The surface that the binder covers on this target, a DUF1476 domain-containing protein from Pseudovibrio, is mostly helical and mixes hydrophobic side chains with acidic and basic ones. The binder is a nanobody (VHH) of 124 residues, numbered sequentially along its chain rather than by an antibody scheme. All structures and binding effects described here are computed, not measured.

Target sequence: MTTFDNREKSFEHGFAIGSELAFKARARRNQMIGLWAGEKLGMDAAAADAYASELVALDLKPEADDVVFERIAEDFAKAGVAQSHHQIRRNMMQMQIEAERQVRESV

Starting nanobody: QVQLQESGGGLVQAGGSLRLSCATSTHIRRSNPMAWFRQAPGKEREFVAVLRLIFGSTDYANSVKNRFTISRDNAKNTVYLQMNSLKPEDTAVYYCAAGDDLFNYNDPSIYDNWGQGTQVTVSS

A model of the two together, with the target as the first chain:
């Protein structure tokens, strides 16, 4: 993933600075929801980190919609994790808000 | 269930400092917020500080911001509350708590596990 190094090259045709922050925040959100989901799946710290990295990579595809939610929901169903679809989506939304705050503060 | 044990309370003069400790069992997950609350006589439990390890973040009640610091020693399963520039209004029983809701962390109802509390008394 080349997010930071690509921004100048990718942005020559109208990417705004707010769009860059939104992209960073979405990646940060996916890291956080992946760590949360990995723990609910019973993974140790290293396995949860790897799971979160998979979700970040999964969401980089431009045509992908809801792939992070769908992957978590499928994994929870297979493992019998008692978290509803509503709870997953609520956490993703709240983590998006927190991620936006974190990315803004680090600038 | 997580077992929580506070220590470090006591009597201190206004302007002084105390550090509270909360020893936790081995089952604190990074996704479990760890918080300090306090309760003065005749009042509701009041949010003081939270540590959210999964986010790498902390938050504080406005009344204690810049005076109190929450931290954790992962090797010892201990959460700390460093309290500086203490005021008589900080007098309360301080409780350590662990919960499962990362976002409603200032609401005591989301916390399933509480310590017994430690008294902090700040004299004028």
């Amino acid at each position: 993933m080349t997010t930071f190094d690509n921004r100048e090259k990718s942005f020559e045709h109208g990417f705004a600075i707010g769009s860059e922050l939104a992209f960073k925040a979405r990646a940060r959100r996916n890291q956080m929801i992946g760590l949360w989901a990995g723990e609910k799946l019973g993974m140790d710290a290293a396995a949860a980190d790897a799971y979160a990295s998979e979700l970040v990579a999964l969401d980089l595809k431009p045509e992908a919609d809801d792939v992070v939610f769908e992957r978590i929901a499928e994994d929870f169903a297979k493992a019998g994790v008692a978290q509803s679809h509503h709870q997953i989506r609520r956490n993703m939304m709240q983590m998006q808000i927190e991620a936006e705050r974190q990315v803004r503060e680090s600038v | 269930q997580v077992q929580l044990q506070e220590s470090g309370g006591g009597l201190v003069q206004a302007g002084g400092s105390l550090r509270l400790s909360c020893a936790t069992s081995t089952h604190i997950r990074r996704s479990n917020p760890m918080a300090w609350f306090r309760q003065a006589p005749g009042k509701e439990r009041e949010f003081v500080a939270v540590l959210r390890l999964i986010f790498g973040s902390t938050d504080y009640a406005n009344s204690v911001k810049n005076r109190f610091t929450i931290s954790r020693d992962n090797a010892k399963n201990t959460v700390y509350l460093q309290m500086n520039s203490l005021k008589p209004e900080d007098t309360a029983v301080y409780y350590c708590a662990a919960g499962d809701d990362l976002f409603n962390y200032n609401d005591p109802s989301i916390y399933d596990n509480w310590g017994q509390g430690t008294q902090v008394t700040v004299s004028s």

In the starting model, Arg30 and Ser31 of the nanobody's CDR1 meet target Glu39. In CDR2, Ile54 and Phe55 lie against target Leu35, Trp36, Met32 and Met95, while Arg52 pairs with target Glu98. CDR3 places Phe103 beside target Met95 and pairs Asp100 and Asp101 with target Lys40 and Arg90, respectively. Every replacement is made in the nanobody, and each design is built on and compared with the running best, initially the starting sequence.

The first design combines Arg30Asn with Phe103Val, and its predicted affinity is about unchanged. Arg30 forms salt bridges with target Glu39 and Asp49; the neutral asparagine gives these up but hydrogen bonds to Glu39 and keeps the backbone bond to it. Phe103 touches target Asn91, Gln94 and Met95, whereas the smaller valine reaches only Gln94. Nanobody Arg52 also loses its salt bridge, while a new hydrogen bond from Arg29 to the target Glu39 backbone may offset some losses. Neither replacement is kept.

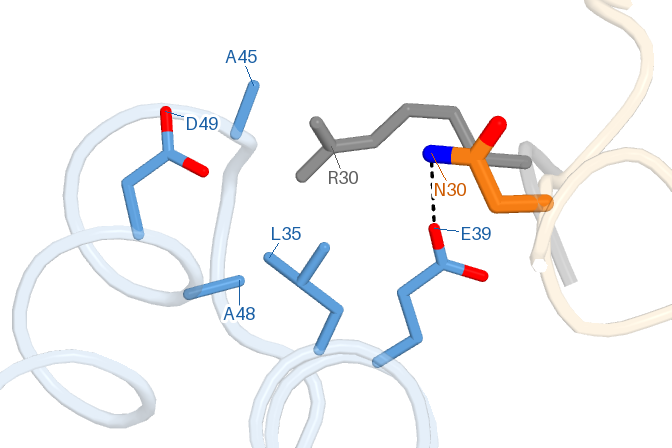
Arg30Asn near target Glu39, Ala45 and Asp49, with the old side chain in gray, the new one in orange and target residues in blue. Dashes in these pictures mark polar contacts in a single prediction; the text counts only contacts that most of the models share.

Arg30Phe with Phe103Leu is predicted to be tolerated, without gain. The ring at position 30 trades the salt bridges for contact with target Leu35 and Glu39, retaining the backbone bond, and Leu103 touches target Gln94 and Ile97. The nanobody shifts, so that its Asp101 gains a hydrogen bond to target Gln94 and its Asp100 separates from target Lys40. These exchanges appear to balance, and the running best stands.

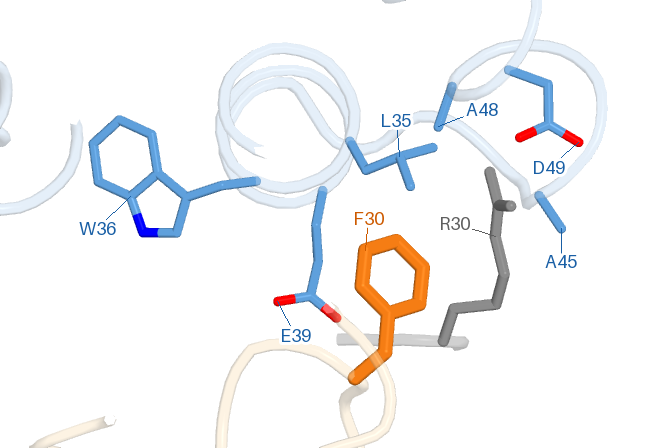
Arg30Phe with target Leu35, Trp36, Glu39 and Asp49.

A design carrying Ser31Asn and Phe103Asn is predicted to bind more weakly. Ser31 normally hydrogen bonds to target Glu39 through both backbone and side chain. The replacements enlarge this residue and substitute a polar amide for the ring beside target Met95. No reliable binding position emerges, and the loss cannot be assigned to either change.

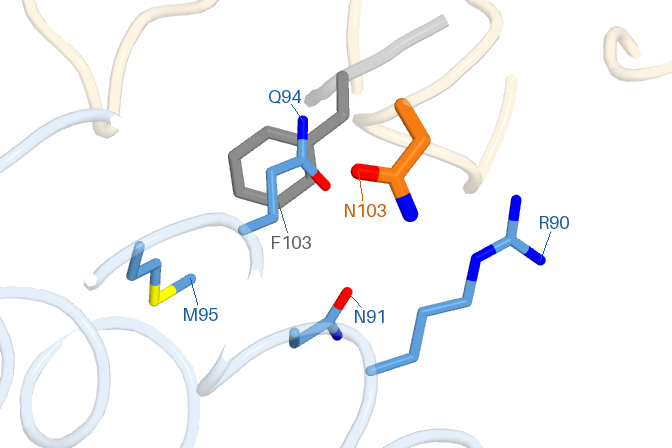
Phe103Asn with target Arg90, Asn91, Gln94 and Met95.

Ser31Phe alone also lowers predicted affinity. Phenylalanine lacks the hydroxyl that bonds to target Glu39 and needs much more room. The modelled complex is too uncertain to show new contacts, but crowding is a plausible cause.

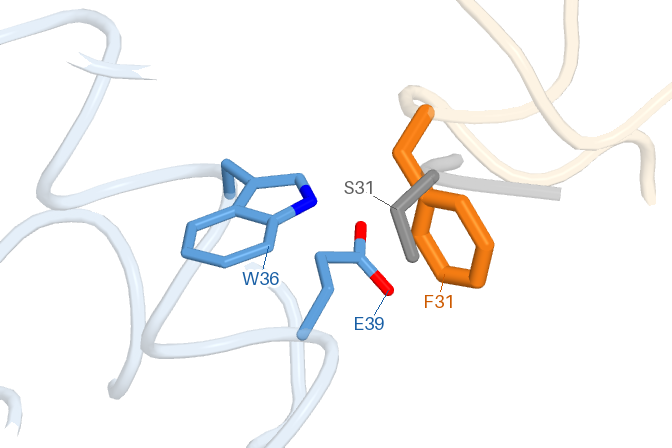
Ser31Phe beside target Trp36 and Glu39.

Ile54Leu together with Ser57Gly leaves predicted binding about the same. Leucine preserves the isoleucine's contacts with target Leu35 and Trp36 and adds Glu39, while glycine gives up the serine's faint contact with target Glu98, Arg101 and Gln102. The nanobody moves: its Ser31 gains a bond to target Lys40, but CDR1 loses its backbone bonds to Glu39 and its salt bridge to Asp49. A similar aliphatic residue thus seems acceptable at position 54, although the pair is not retained.

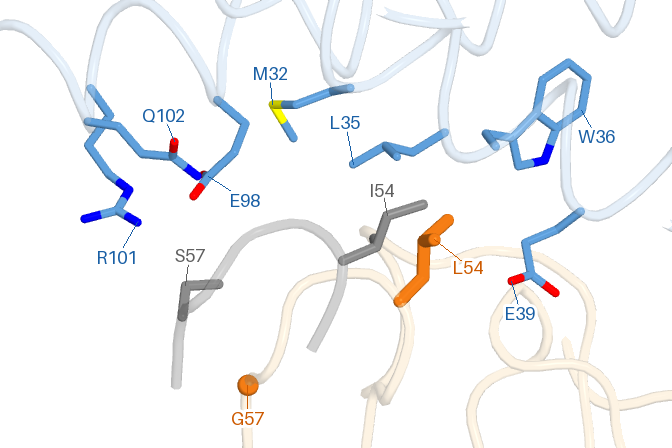
Ile54Leu and Ser57Gly with target Leu35, Trp36, Glu39, Glu98 and Arg101.

Arg52Phe is predicted to destabilize the complex severely. The arginine pairs with target Glu98, though it also lies near the like charge of target Arg101, and with phenylalanine no dependable arrangement is found. Because the first design loses this salt bridge without overall harm, a rigid ring among charged neighbors may matter more than the missing ion pair.

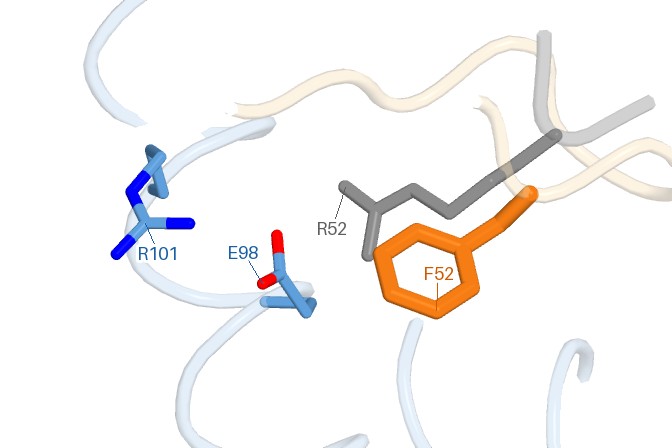
Arg52Phe facing target Glu98 and Arg101.

With Arg52Tyr and Phe55Tyr, predicted affinity is far lower. Position 52 again receives a ring, and position 55 gains a hydroxyl where phenylalanine rests against target Met32, Met95 and Glu98. The nanobody's placement becomes uncertain. The ring at 52 could suffice to explain this, so little can be concluded about Tyr55.

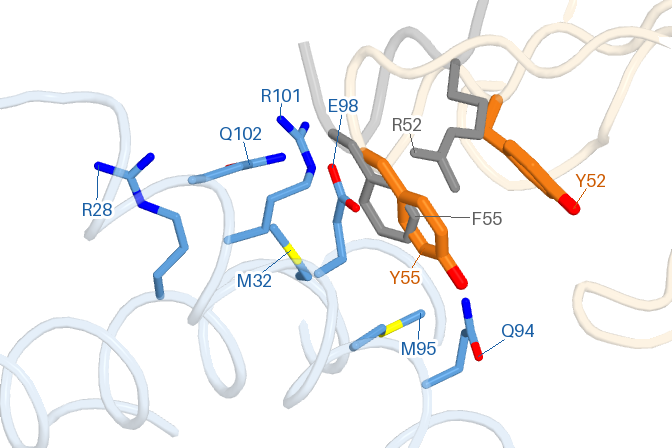
Arg52Tyr and Phe55Tyr among target Met32, Met95, Glu98, Arg101 and Gln102.

Arg29Asn, in CDR1, is predicted to be neutral. Both side chains only graze target Glu39, and the one loss elsewhere is the contact between nanobody Phe103 and target Asn91. The charge at this position appears to contribute little, and the arginine stays.

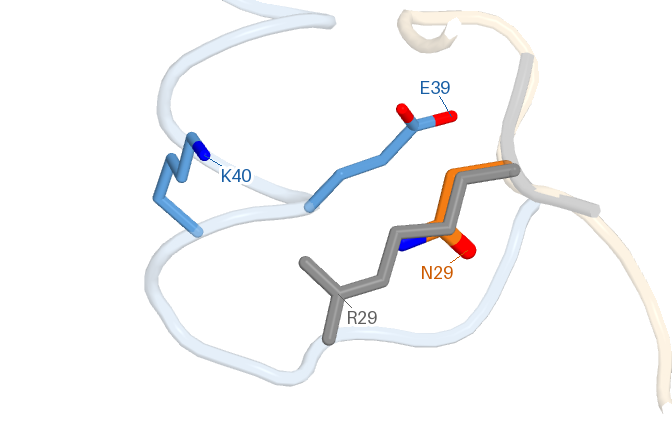
Arg29Asn near target Glu39 and Lys40.

The Ile54Tyr design is predicted to bind far more weakly. Isoleucine offers target Leu35 and Trp36 a compact nonpolar surface, whereas tyrosine is longer, flatter and polar at its tip. It probably fits this patch poorly, though the model settles on no clear geometry.

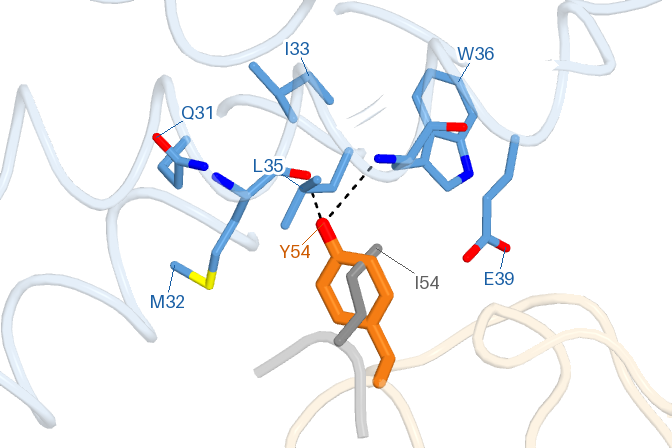
Ile54Tyr with target Met32, Leu35, Trp36 and Glu39.

Ile54Pro is likewise predicted to be very damaging, and yields no trustworthy complex. Proline is nonpolar, but it has less reach toward target Leu35 and Trp36 and constrains the backbone, which may distort the CDR2 loop.

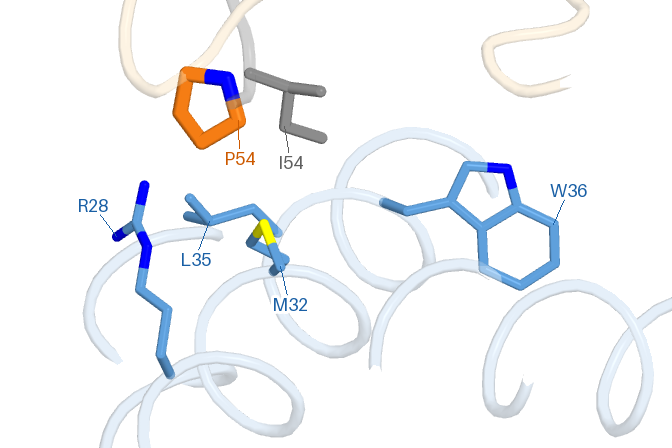
Ile54Pro laid onto the earlier design's pose, with target Met32, Leu35 and Trp36.

Combining Arg52Tyr with Asn104Leu sharply reduces predicted affinity and leaves the binding mode unresolved. Asn104, in CDR3, has only marginal contact with target Arg90. Its replacement is not isolated, but the result matches the other designs that put a ring in place of the arginine facing target Glu98.

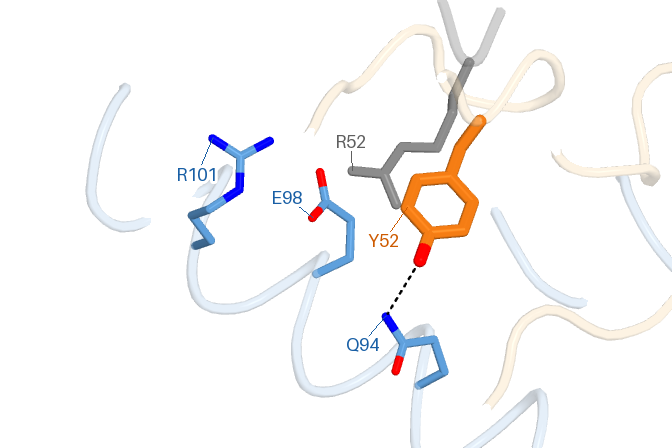
Arg52Tyr with target Gln94, Glu98 and Arg101.

Ser31Arg is predicted to destabilize the complex strongly. Arginine could in principle pair with target Glu39, the serine's hydrogen-bond partner, yet no convincing pose results. As with phenylalanine, size is a likely obstacle, and the nearby positive charge of target Lys40 may add to it.

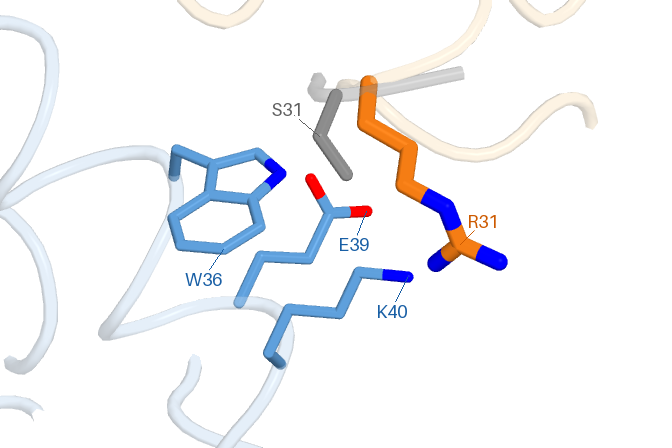
Ser31Arg with target Trp36, Glu39 and Lys40.

The design with Phe55Leu and Ile110Thr is predicted to bind far more tightly and becomes the running best. Leucine retains the phenylalanine's contacts with target Met32 and Met95 and its backbone bond to target Gln102, while giving up the contact with Glu98 and the backbone bond to Arg28. Position 110, in CDR3, has no stable contact with the target before or after. Leucine may fit the flexible methionines better, or threonine may act indirectly through its loop; the contacts do not explain the gain, and both replacements are carried forward.

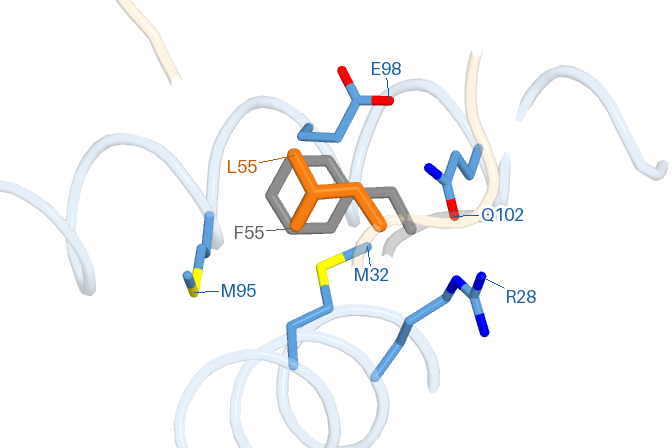
Phe55Leu with target Arg28, Met32, Met95, Glu98 and Gln102.

Ser57Thr is predicted to be advantageous, and is added to the running best. Serine only brushes target Glu98, Arg101 and Gln102, whereas threonine rests against Glu98, presumably helped by its extra methyl group. Nanobody Ser31 also gains contact with target Trp36. The salt bridge from nanobody Arg52 to Glu98 disappears, a further sign that this pairing is dispensable.

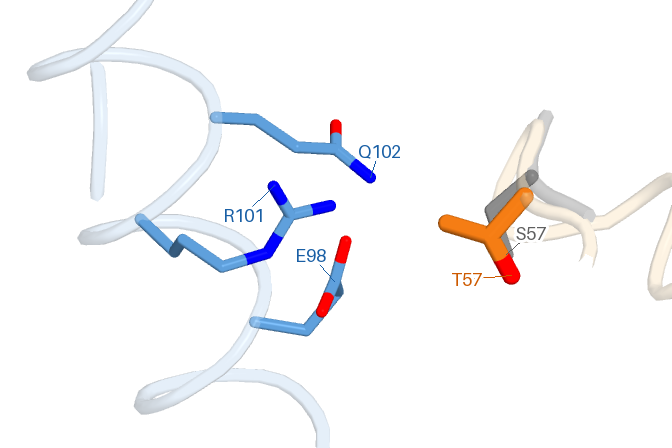
Ser57Thr beside target Glu98, Arg101 and Gln102.

On this background, Phe103His gives a much lower predicted affinity. Histidine touches target Arg90 instead of Asn91, Gln94 and Met95, and nanobody Leu55 loses contact with target Met32. Since valine and leucine appear in tolerated designs, albeit with other changes, the polarity of histidine is a more likely cause than its smaller size.

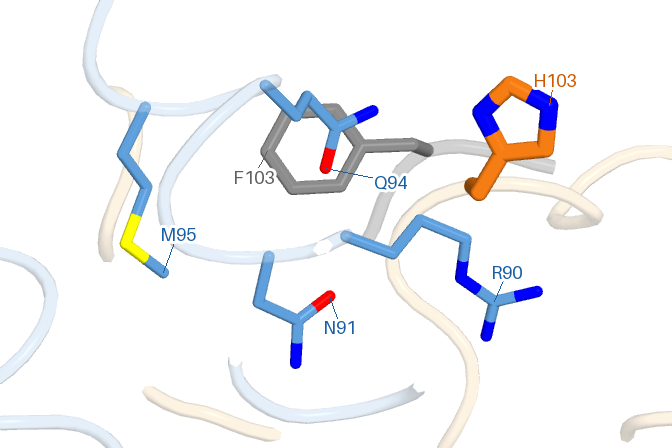
Phe103His with target Arg90, Asn91, Gln94 and Met95.

Arg30Leu with Ser31Ala is predicted to bind more weakly than the running best. Both positions keep their backbone bonds to target Glu39, but leucine loses the arginine's salt bridges and its hold on target Ala45. Alanine touches Glu39 but loses the side-chain hydrogen bond and the contact with target Trp36, and nanobody Leu55 parts from target Met95. Earlier designs tolerate the loss of Arg30, which casts suspicion on the missing hydroxyl, although the two effects are not separated.

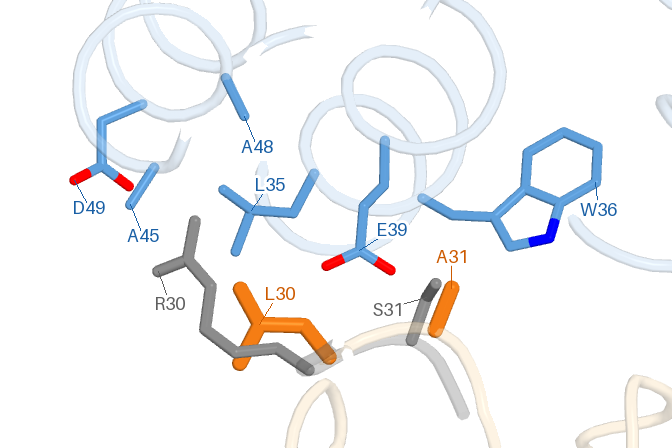
Arg30Leu and Ser31Ala with target Trp36, Glu39, Ala45 and Asp49.

Ser31Lys paired with Leu55Thr is predicted to be highly damaging, and the nanobody cannot be placed with confidence. Lysine puts another long, positive side chain at the serine's site beside target Trp36 and Glu39. Threonine is shorter and more polar than the leucine that contacts target Met32 and Met95. Either change could be responsible.

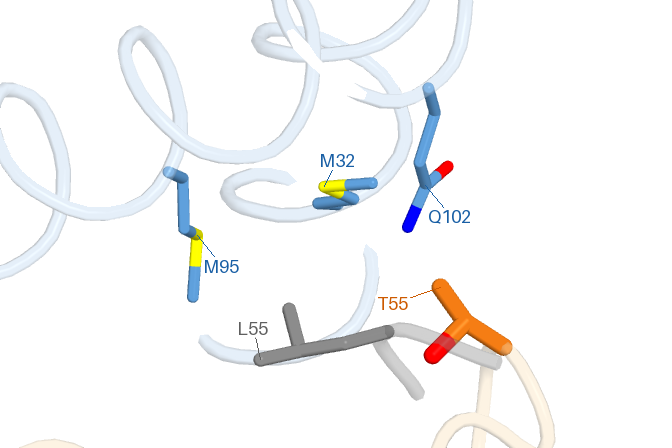
Leu55Thr laid onto the earlier design's pose, with target Met32, Met95 and Gln102.

For Ile54Phe, predicted affinity is far lower. The ring still contacts target Leu35 and Trp36, and nanobody Asp100 gains a hydrogen bond to target Gln83. However, nanobody Arg30 loses its salt bridges to target Glu39 and Asp49 and its bond to the Ala45 backbone. The larger residue apparently disturbs the neighboring CDR1 fit, and the result suggests that tyrosine's difficulty here goes beyond its hydroxyl.

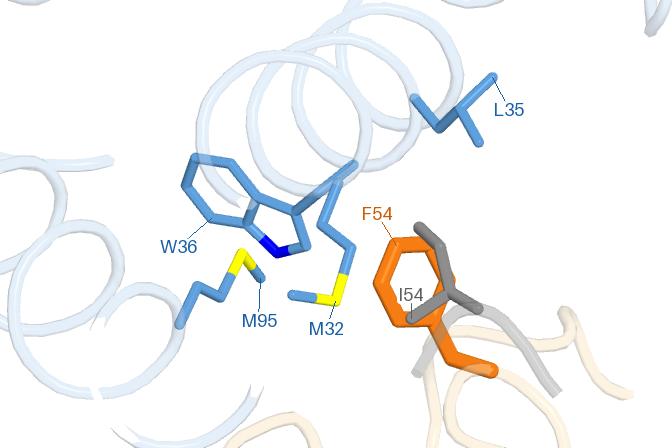
Ile54Phe with target Met32, Leu35, Trp36 and Met95.

The best design overall carries Phe55Leu, Ser57Thr and Ile110Thr. It is predicted to bind far more tightly than the starting nanobody, with a confidently modelled interface.

Final nanobody: QVQLQESGGGLVQAGGSLRLSCATSTHIRRSNPMAWFRQAPGKEREFVAVLRLILGTTDYANSVKNRFTISRDNAKNTVYLQMNSLKPEDTAVYYCAAGDDLFNYNDPSTYDNWGQGTQVTVSS

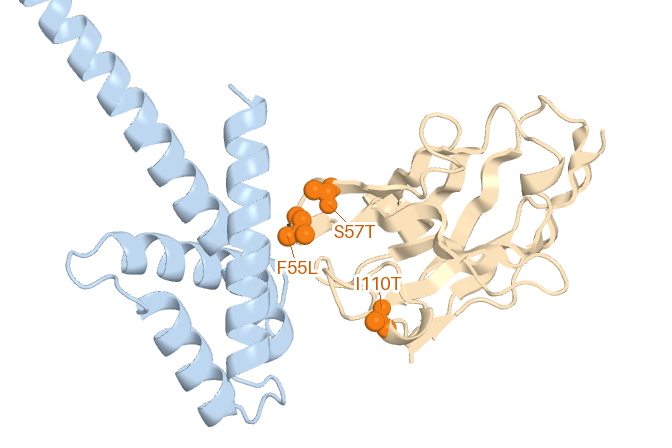
The whole final complex, with the target in pale blue, the nanobody in pale orange and the side chains that differ from the start as orange spheres.

Against this target, the predictions favor medium-sized aliphatic residues in CDR2: isoleucine, or perhaps leucine, at position 54 against target Leu35 and Trp36, and leucine at 55 against target Met32 and Met95, the latter tested only alongside Thr110. They favor threonine at 57 beside target Glu98, a nonpolar residue at 103 near target Gln94 and Met95, and a small hydrogen-bonding serine at 31 against target Glu39. Arg30 makes extensive contacts around target Glu39 and Asp49, although some replacements are tolerated in combination. Asp100 and Asp101 retain their salt bridges to target Lys40 and Arg90 but were never varied. The predictions disfavor large side chains at 31, aromatic rings at 52 and 54, proline at 54 and histidine at 103.